# Shaping a nanobody against thioredoxin

A methionine on one of thioredoxin's helices offers a binder a long, flexible, nonpolar side chain to pack around. It belongs to a largely helical site on our target, a thioredoxin from Gammaproteobacteria, which we approach with a 125-residue nanobody. All structures and binding effects described here are inferred by computation rather than observed.

Target sequence: MMKQLTSADSLDELLSQHKFSLLYFTASWCGPCKSMSPVVEGLSGMMNGRFNTIKVDVDQVPTSAADYGIRSVPTLMLVKNGEIIDQRVGGVPPQQLMQWLEQLT

Starting nanobody: QVQLVESGGGSVQAGGSLRLSCAASGKTDTIFLQGWFRQAPGKEREGVAALLVSTGSTYYADSVKGRFTVSLDNAKNTVYLQMNSLKPEDTALYYCAALVSDPSRASGFFSNTYWGQGTQVTVSA

Computed backbone of the complex, before any changes:
Amino acid sequence: MMKQLTSADSLDELLSQHKFSLLYFTASWCGPCKSMSPVVEGLSGMMNGRFNTIKVDVDQVPTSAADYGIRSVPTLMLVKNGEIIDQRVGGVPPQQLMQWLEQLT
Amino acid sequence: QVQLVESGGGSVQAGGSLRLSCAASGKTDTIFLQGWFRQAPGKEREGVAALLVSTGSTYYADSVKGRFTVSLDNAKNTVYLQMNSLKPEDTALYYCAALVSDPSRASGFFSNTYWGQGTQVTVSA
């Protein structure tokens, strides 16, 4: 299930609660995100128990994007035990995204 | 576009078995991931089992591992969920879902999730 981060949330605390987390940085103006967001949401539900997914809208929570050095959207970051282990910048085809998540979680 | 129709739900005693079916029609060659979700009254919908069409890889929620099996009959465009050793906590409305990629859209990144209408599974003690 995909949680949308708010300014009231602590991203560090959310990441500490799960072995694997997928950070999905996005924005309402992001063209490729329109195609990718449903994919990320569907994969999060179907791969239940493999990772926790956190959606970060860079306009709504700009401090989190800045803290992680995000320079463009969409960006996906895979976090294991609180540490970033890999990332994908830009749109990712659904099957590549699935293979990436399957390999690393 | 894809249409999904579930069947096979019903009532069964704890320890029993049921097999759910999800028949897909439409642009079924665009489906890359198919699976099952469930929602019990007062609870959030959760993923139960899924199958990656290209490799046959399967994924299961921890609560159903070893008891449920998802499979695909490509010739019939039908995904099955075999549910064994059923427990009262498996009682829920079960939905089939398909994640599709439509290369006819402007980019190869377009996708949608399609849902069936749901089929009720009730497991009595």

Numbering is sequential along each chain, not by an antibody scheme. At the start, the nanobody's L33, F37 and A50 surround that methionine, the target's M46. Its F32 and F109 lie by the target's proline-rich stretch around P94, and its Y59 hydrogen-bonds to the target's E102. Every mutation is in the nanobody, and each trial is compared with the parent sequence, the best design up to that point.

## F109W

In the F109W variant, predicted recognition of the target equals that of the parent sequence. In CDR3, phenylalanine rests on the target's G91, V92 and P93, while tryptophan shifts to P93 and P94. Either ring seems able to cover this nonpolar stretch. F109 stays.

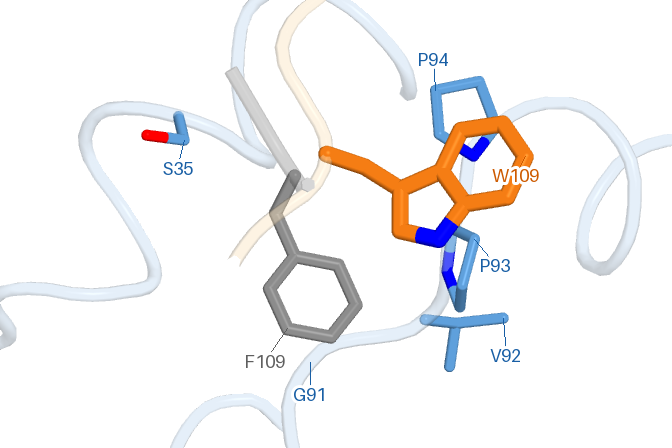
F109W beside the target's S35 and G91 to P94, with the old side chain gray, the new one orange and target residues blue. The close-ups each come from a single predicted structure, whose polar contacts are dashed; the text goes by what most predictions agree on, which may be fewer bonds.

## F110D

Against the target, F110D makes for a better predicted binder and is carried forward. Neither residue at this CDR3 position touches the target consistently, and neighboring F109 loses its hold on the target's G91 to P93. The contacts do not explain the gain.

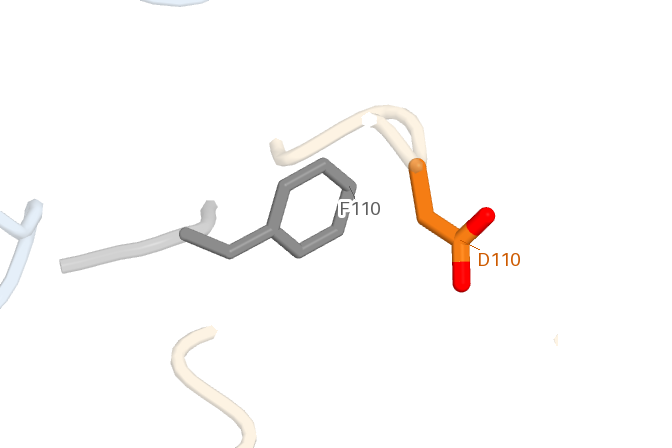
F110D, with the old binder laid onto the new pose and no target residue close enough to draw.

## N112E

Modelled binding under N112E is impaired, so the parent sequence stands. The CDR3 asparagine sits against the target's V39 and P94, whereas the variant cannot be placed reliably. A charge may be awkward beside those nonpolar residues in this particular pose.

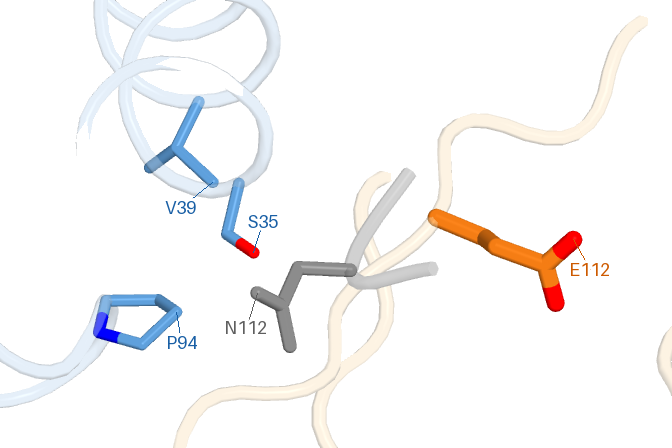
N112E near the target's S35, V39 and P94.

## A50L

As a result of A50L, much predicted affinity is lost, and alanine is kept. This CDR2 methyl group lies directly against the target's M46. With leucine no dependable complex emerges, which suggests too little room for a branched side chain.

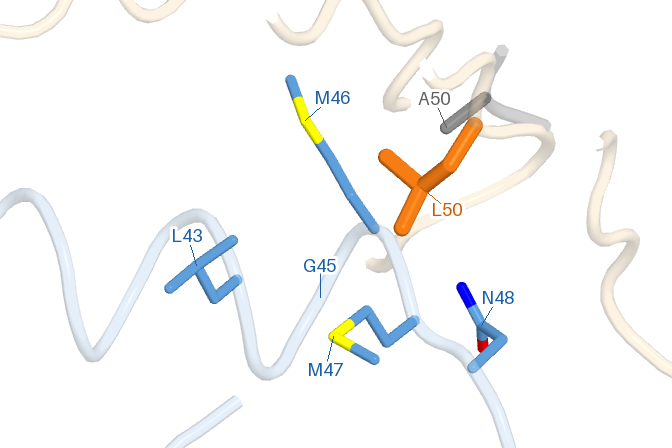
A50L laid onto the earlier pose, near the target's L43 and G45 to N48.

## F32Y, Y59K and N112Q

The computed effect of F32Y, Y59K and N112Q is strongly negative, and the set is dropped. In the parent sequence, F32 of CDR1 covers the target's P94, Q95 and M98, and N112 meets its V39 and P94. Y59 of CDR2 lies on the target's M47, R50 and M98 while bonding to E102. Lysine could pair with that glutamate but lacks tyrosine's flat packing surface. The variant's pose is uncertain, and no single mutation can be blamed.

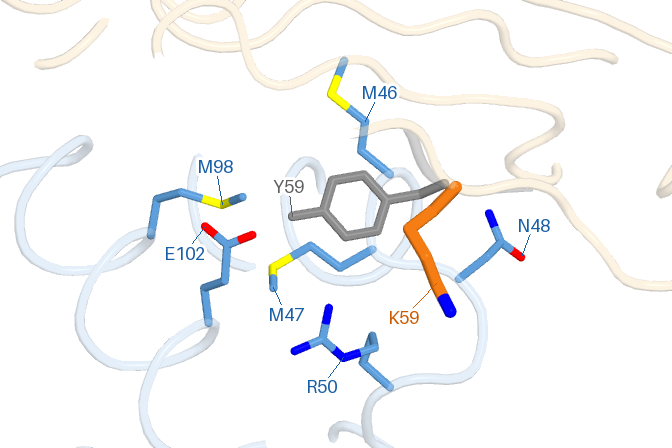
Y59K laid onto the earlier pose, near the target's M47, R50, M98 and E102.

## L33F, S111A and N112E

With L33F, S111A and N112E, predicted recognition improves over the parent sequence, and all three are carried forward. In CDR1, L33 reaches the target's M46 and M98; the broader F33 adds L43 and M47, plausibly filling this hydrophobic patch better. A111 settles on the target's P94, where serine had no lasting contact, while E112 leaves V39 and P94.

The credit belongs to the group. Notice that N112E, unfavorable alone, is tolerated here, perhaps because the glutamate no longer sits against the target.

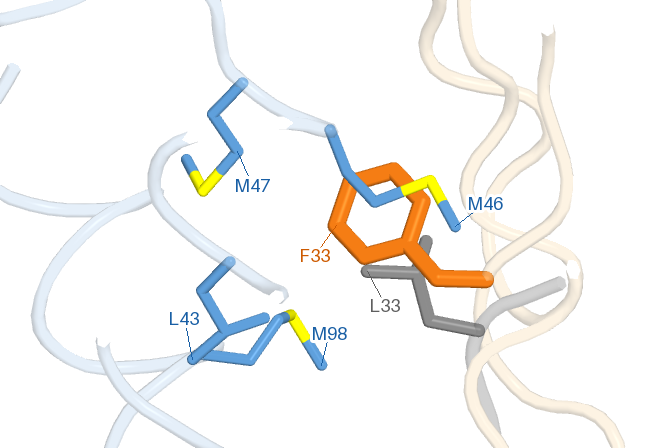
L33F among the target's L43, M46, M47 and M98.

## F109I

F109I makes for an essentially unchanged binder in the model. Like phenylalanine, isoleucine covers the target's G91 to P93, and it also reaches S35. An aromatic ring is apparently not required in this background, but F109 remains.

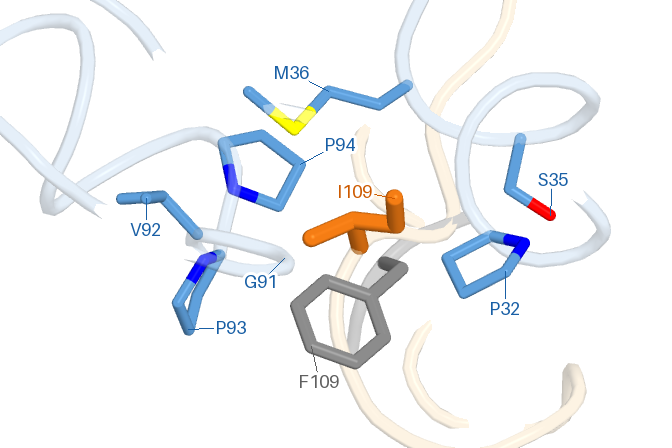
F109I near the target's S35, M36 and G91 to P94.

## S101V

Predicted binding under S101V is improved, and valine joins the parent sequence. The CDR3 serine only grazes the target's P94 and Q95, whereas valine presses on P94, its methyl groups a likely match for the proline ring. Nearby, the nanobody's F32 gains the target's P94 and Q95, although A111 leaves P94 and F109 leaves V92 and P93.

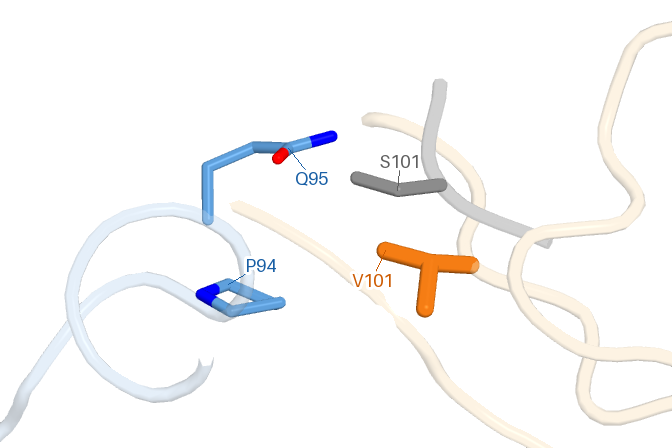
S101V beside the target's P94 and Q95.

## T113L

As a result of T113L, computed affinity falls sharply, and threonine stays. At this CDR3 position, threonine skims the target's G42, and leucine does little more at G42 and M46. Meanwhile the nanobody's S107 and F109 both lose the target's S35. The cost may come from this rearrangement of the loop.

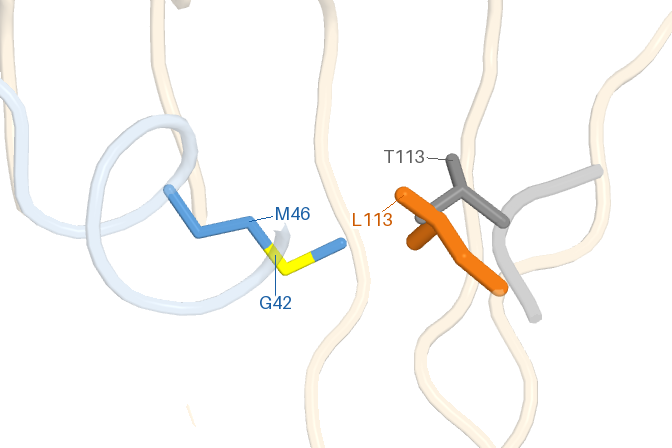
T113L near the target's G42 and M46.

## L52V

The predicted effect of L52V is negative, so leucine is retained. In CDR2, L52 rests on the target's M98. Valine touches both M46 and M98, but the nanobody's F33 slips off the target's M47 and M98. The shorter side chain may support the surrounding hydrophobic cluster less well.

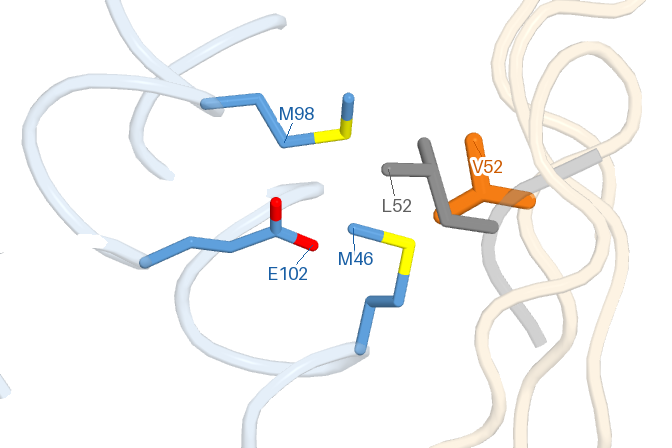
L52V near the target's M46, M98 and E102.

## F109M

In the F109M variant, modelled recognition is poorer than in the parent sequence. F109 now lies against the target's S35, V39 and P94, with a backbone hydrogen bond to S35. Methionine keeps no stable contact. Since tryptophan and isoleucine were tolerated in earlier backgrounds, its flexibility may be the drawback. F109 stays.

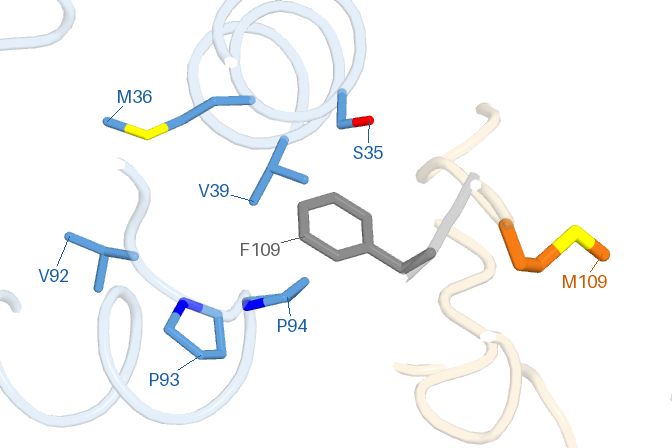
F109M near the target's S35, V39 and V92 to P94.

## F32A, Y59F and L99F

Together, F32A, Y59F and L99F make for a far worse predicted binder with no trustworthy pose, and none is kept. Alanine removes the ring over the target's P94, Q95 and M98, and F59 lacks the hydroxyl that bonds to its E102. F99 adds bulk where the CDR3 leucine meets the target's G42 and L43. Any of these could contribute.

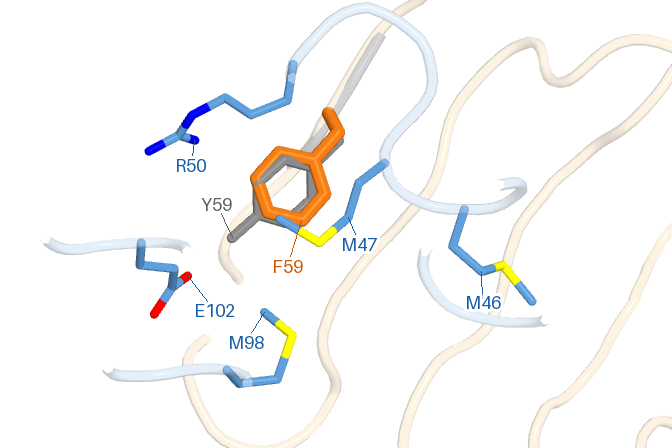
Y59F laid onto the earlier pose, near the target's M47, M98 and E102.

## F33S

Computed binding under F33S is impaired, and F33 is retained. Phenylalanine spans the target's L43, M46, M47 and M98, while serine merely brushes M46. A new hydrogen bond from the nanobody's S54 to the target's Q95 apparently cannot replace that nonpolar packing.

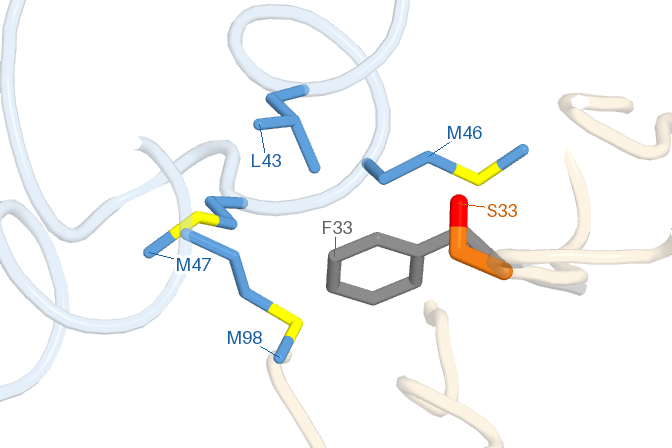
F33S among the target's L43, M46, M47 and M98.

## F33L, Y59N and F109Y

As a result of F33L, Y59N and F109Y, a great deal of predicted affinity is lost, and the parent sequence stands. L33 keeps the target's L43 and M46 but not M47 or M98. N59 still touches M47, but trades the bond to E102 for bonds to the target's backbone at M46 and N48. Y109 exchanges the target's S35, V39 and P94 for P93. Packing thins in several places, so the cause cannot be isolated.

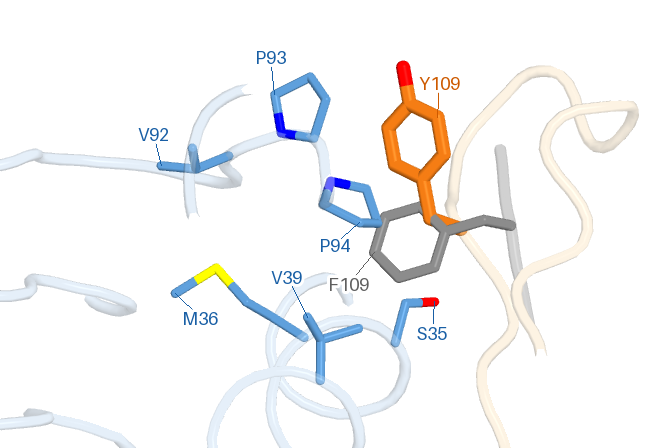
F109Y near the target's S35, V39 and V92 to P94.

## F32L

The modelled effect of F32L is negative, so F32 stays. Leucine holds the target's M98 but gives up P94 and Q95, and the nanobody's CDR3 loses contacts with the target's S35 and V39. Hydrophobicity alone seems insufficient: the ring's breadth probably lets it bridge proline and methionine.

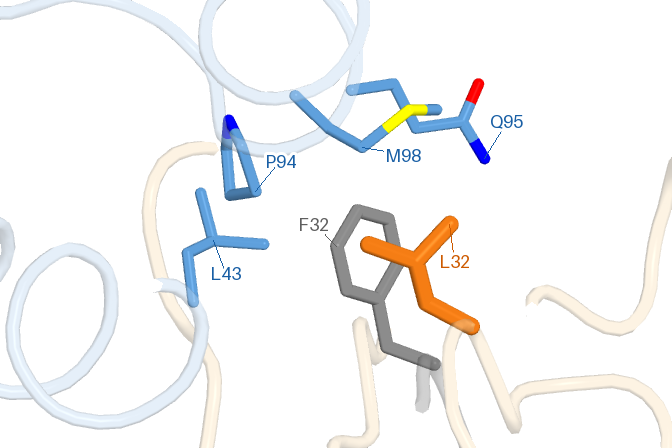
F32L near the target's L43, P94, Q95 and M98.

## F32L, G35D and T113S

With F32L, G35D and T113S, predicted recognition is far poorer than in the parent sequence, and the set is discarded. No convincing pose is found. Besides losing the F32 ring, the variant alters the nanobody's G35 and T113, which lightly touch the target's M46 and G42, respectively. F32L is already costly alone, and a charge near the methionine may add to the penalty.

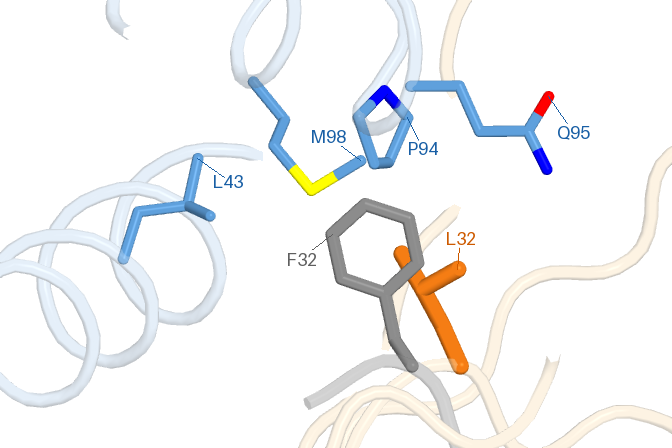
F32L laid onto the earlier pose, near the target's P94, Q95 and M98.

## F33Y, T55V and Y59K

F33Y, T55V and Y59K make for a much worse computed binder whose placement is unresolved, and none is adopted. Y33 brings a hydroxyl to the position facing the target's L43, M46, M47 and M98. K59 removes the tyrosine that engages its M47 and E102, while T55 in CDR2 has no regular contact to lose. Their separate effects are unknown.

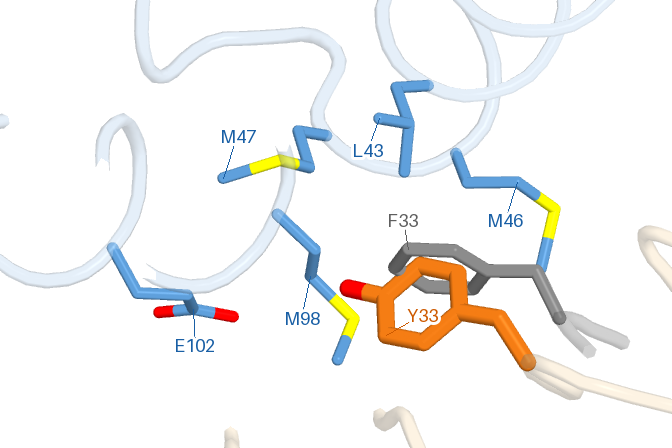
F33Y laid onto the earlier pose, near the target's L43, M46, M47 and M98.

## S107D

Predicted binding under S107D is preserved. The CDR3 serine hydrogen-bonds to the target's S35, and aspartate makes no persistent contact, so this bond appears dispensable. The parent sequence is unchanged.

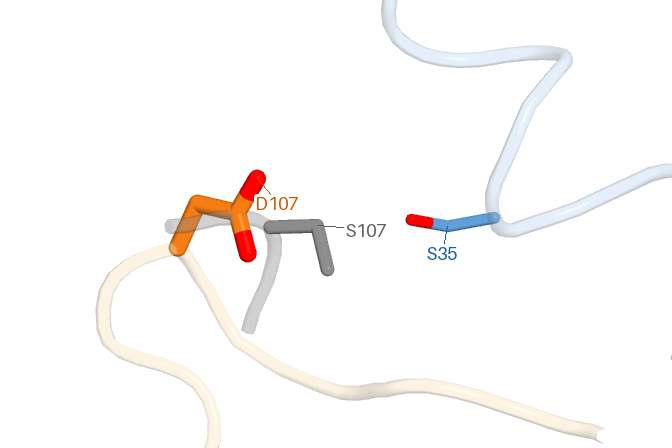
S107D beside the target's S35.

## P103Y, S107D and T113L

As a result of P103Y, S107D and T113L, predicted affinity is gained, and all three are kept. Y103 grazes the target's P93 to Q95, where proline had no consistent contact, and D107 again gives up S35. L113 lies against the target's E41 and G42, which is more than threonine's light touch. The nanobody's L99 gains the target's P38, while F33 gains G42 but leaves M47 and M98.

On this same parent sequence, T113L alone is strongly unfavorable and S107D is neutral. The combination may seat CDR3 differently, but P103Y is never tested alone and cannot be given the credit.

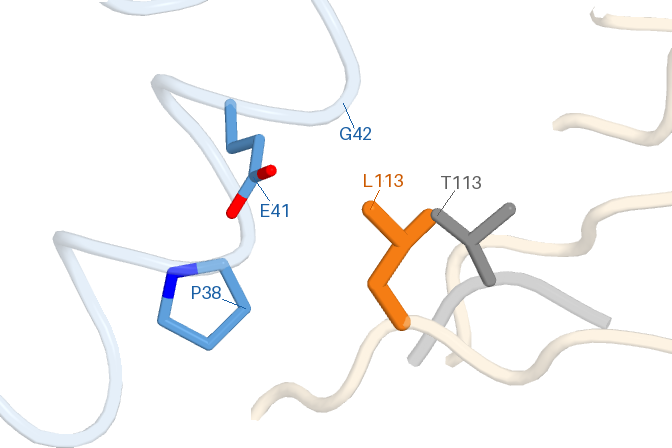
T113L beside the target's P38, E41 and G42.

## The resulting design

The best design overall carries L33F, S101V, P103Y, S107D, F110D, S111A, N112E and T113L. It is predicted to bind far better than the starting nanobody, with a confidently modelled interface.

Final sequence: QVQLVESGGGSVQAGGSLRLSCAASGKTDTIFFQGWFRQAPGKEREGVAALLVSTGSTYYADSVKGRFTVSLDNAKNTVYLQMNSLKPEDTALYYCAALVVDYSRADGFDAELYWGQGTQVTVSA

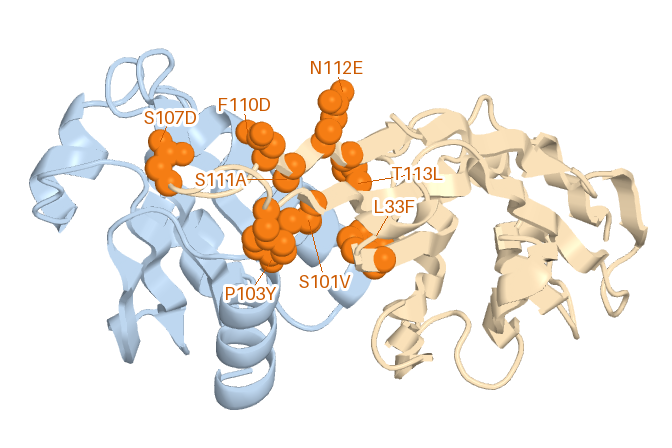
The whole final complex, with the target pale blue, the binder pale orange and side chains that differ from the start as orange spheres.

## What this target wants from a binder

The predictions favor close nonpolar packing around the target's M46, M98 and P94. Around the methionines, they prefer phenylalanine at nanobody position 33, a small alanine at 50 and leucine at 52. Over P94, they prefer phenylalanine at 32 and valine at 101. Position 109 suits a ring or a branched hydrophobe, with F109 finally reaching from the target's S35 to P94.

Y59 combines packing on the target's M47 with a hydrogen bond to E102. Every variant replacing it fares far worse, though always alongside other mutations. The nanobody's backbone supplies further bonds, from G47 to the target's N48 and from F109 and A111 to its S35.

The predictions disfavor shrinking nanobody positions 32, 33 or 52, enlarging 50 to leucine, and placing methionine at 109. Acidic residues are accepted at 107, 110 and 112 when they stay clear of the target. E112 and L113 are favored only in combination with other mutations, so each needs to be judged with the rest of its loop.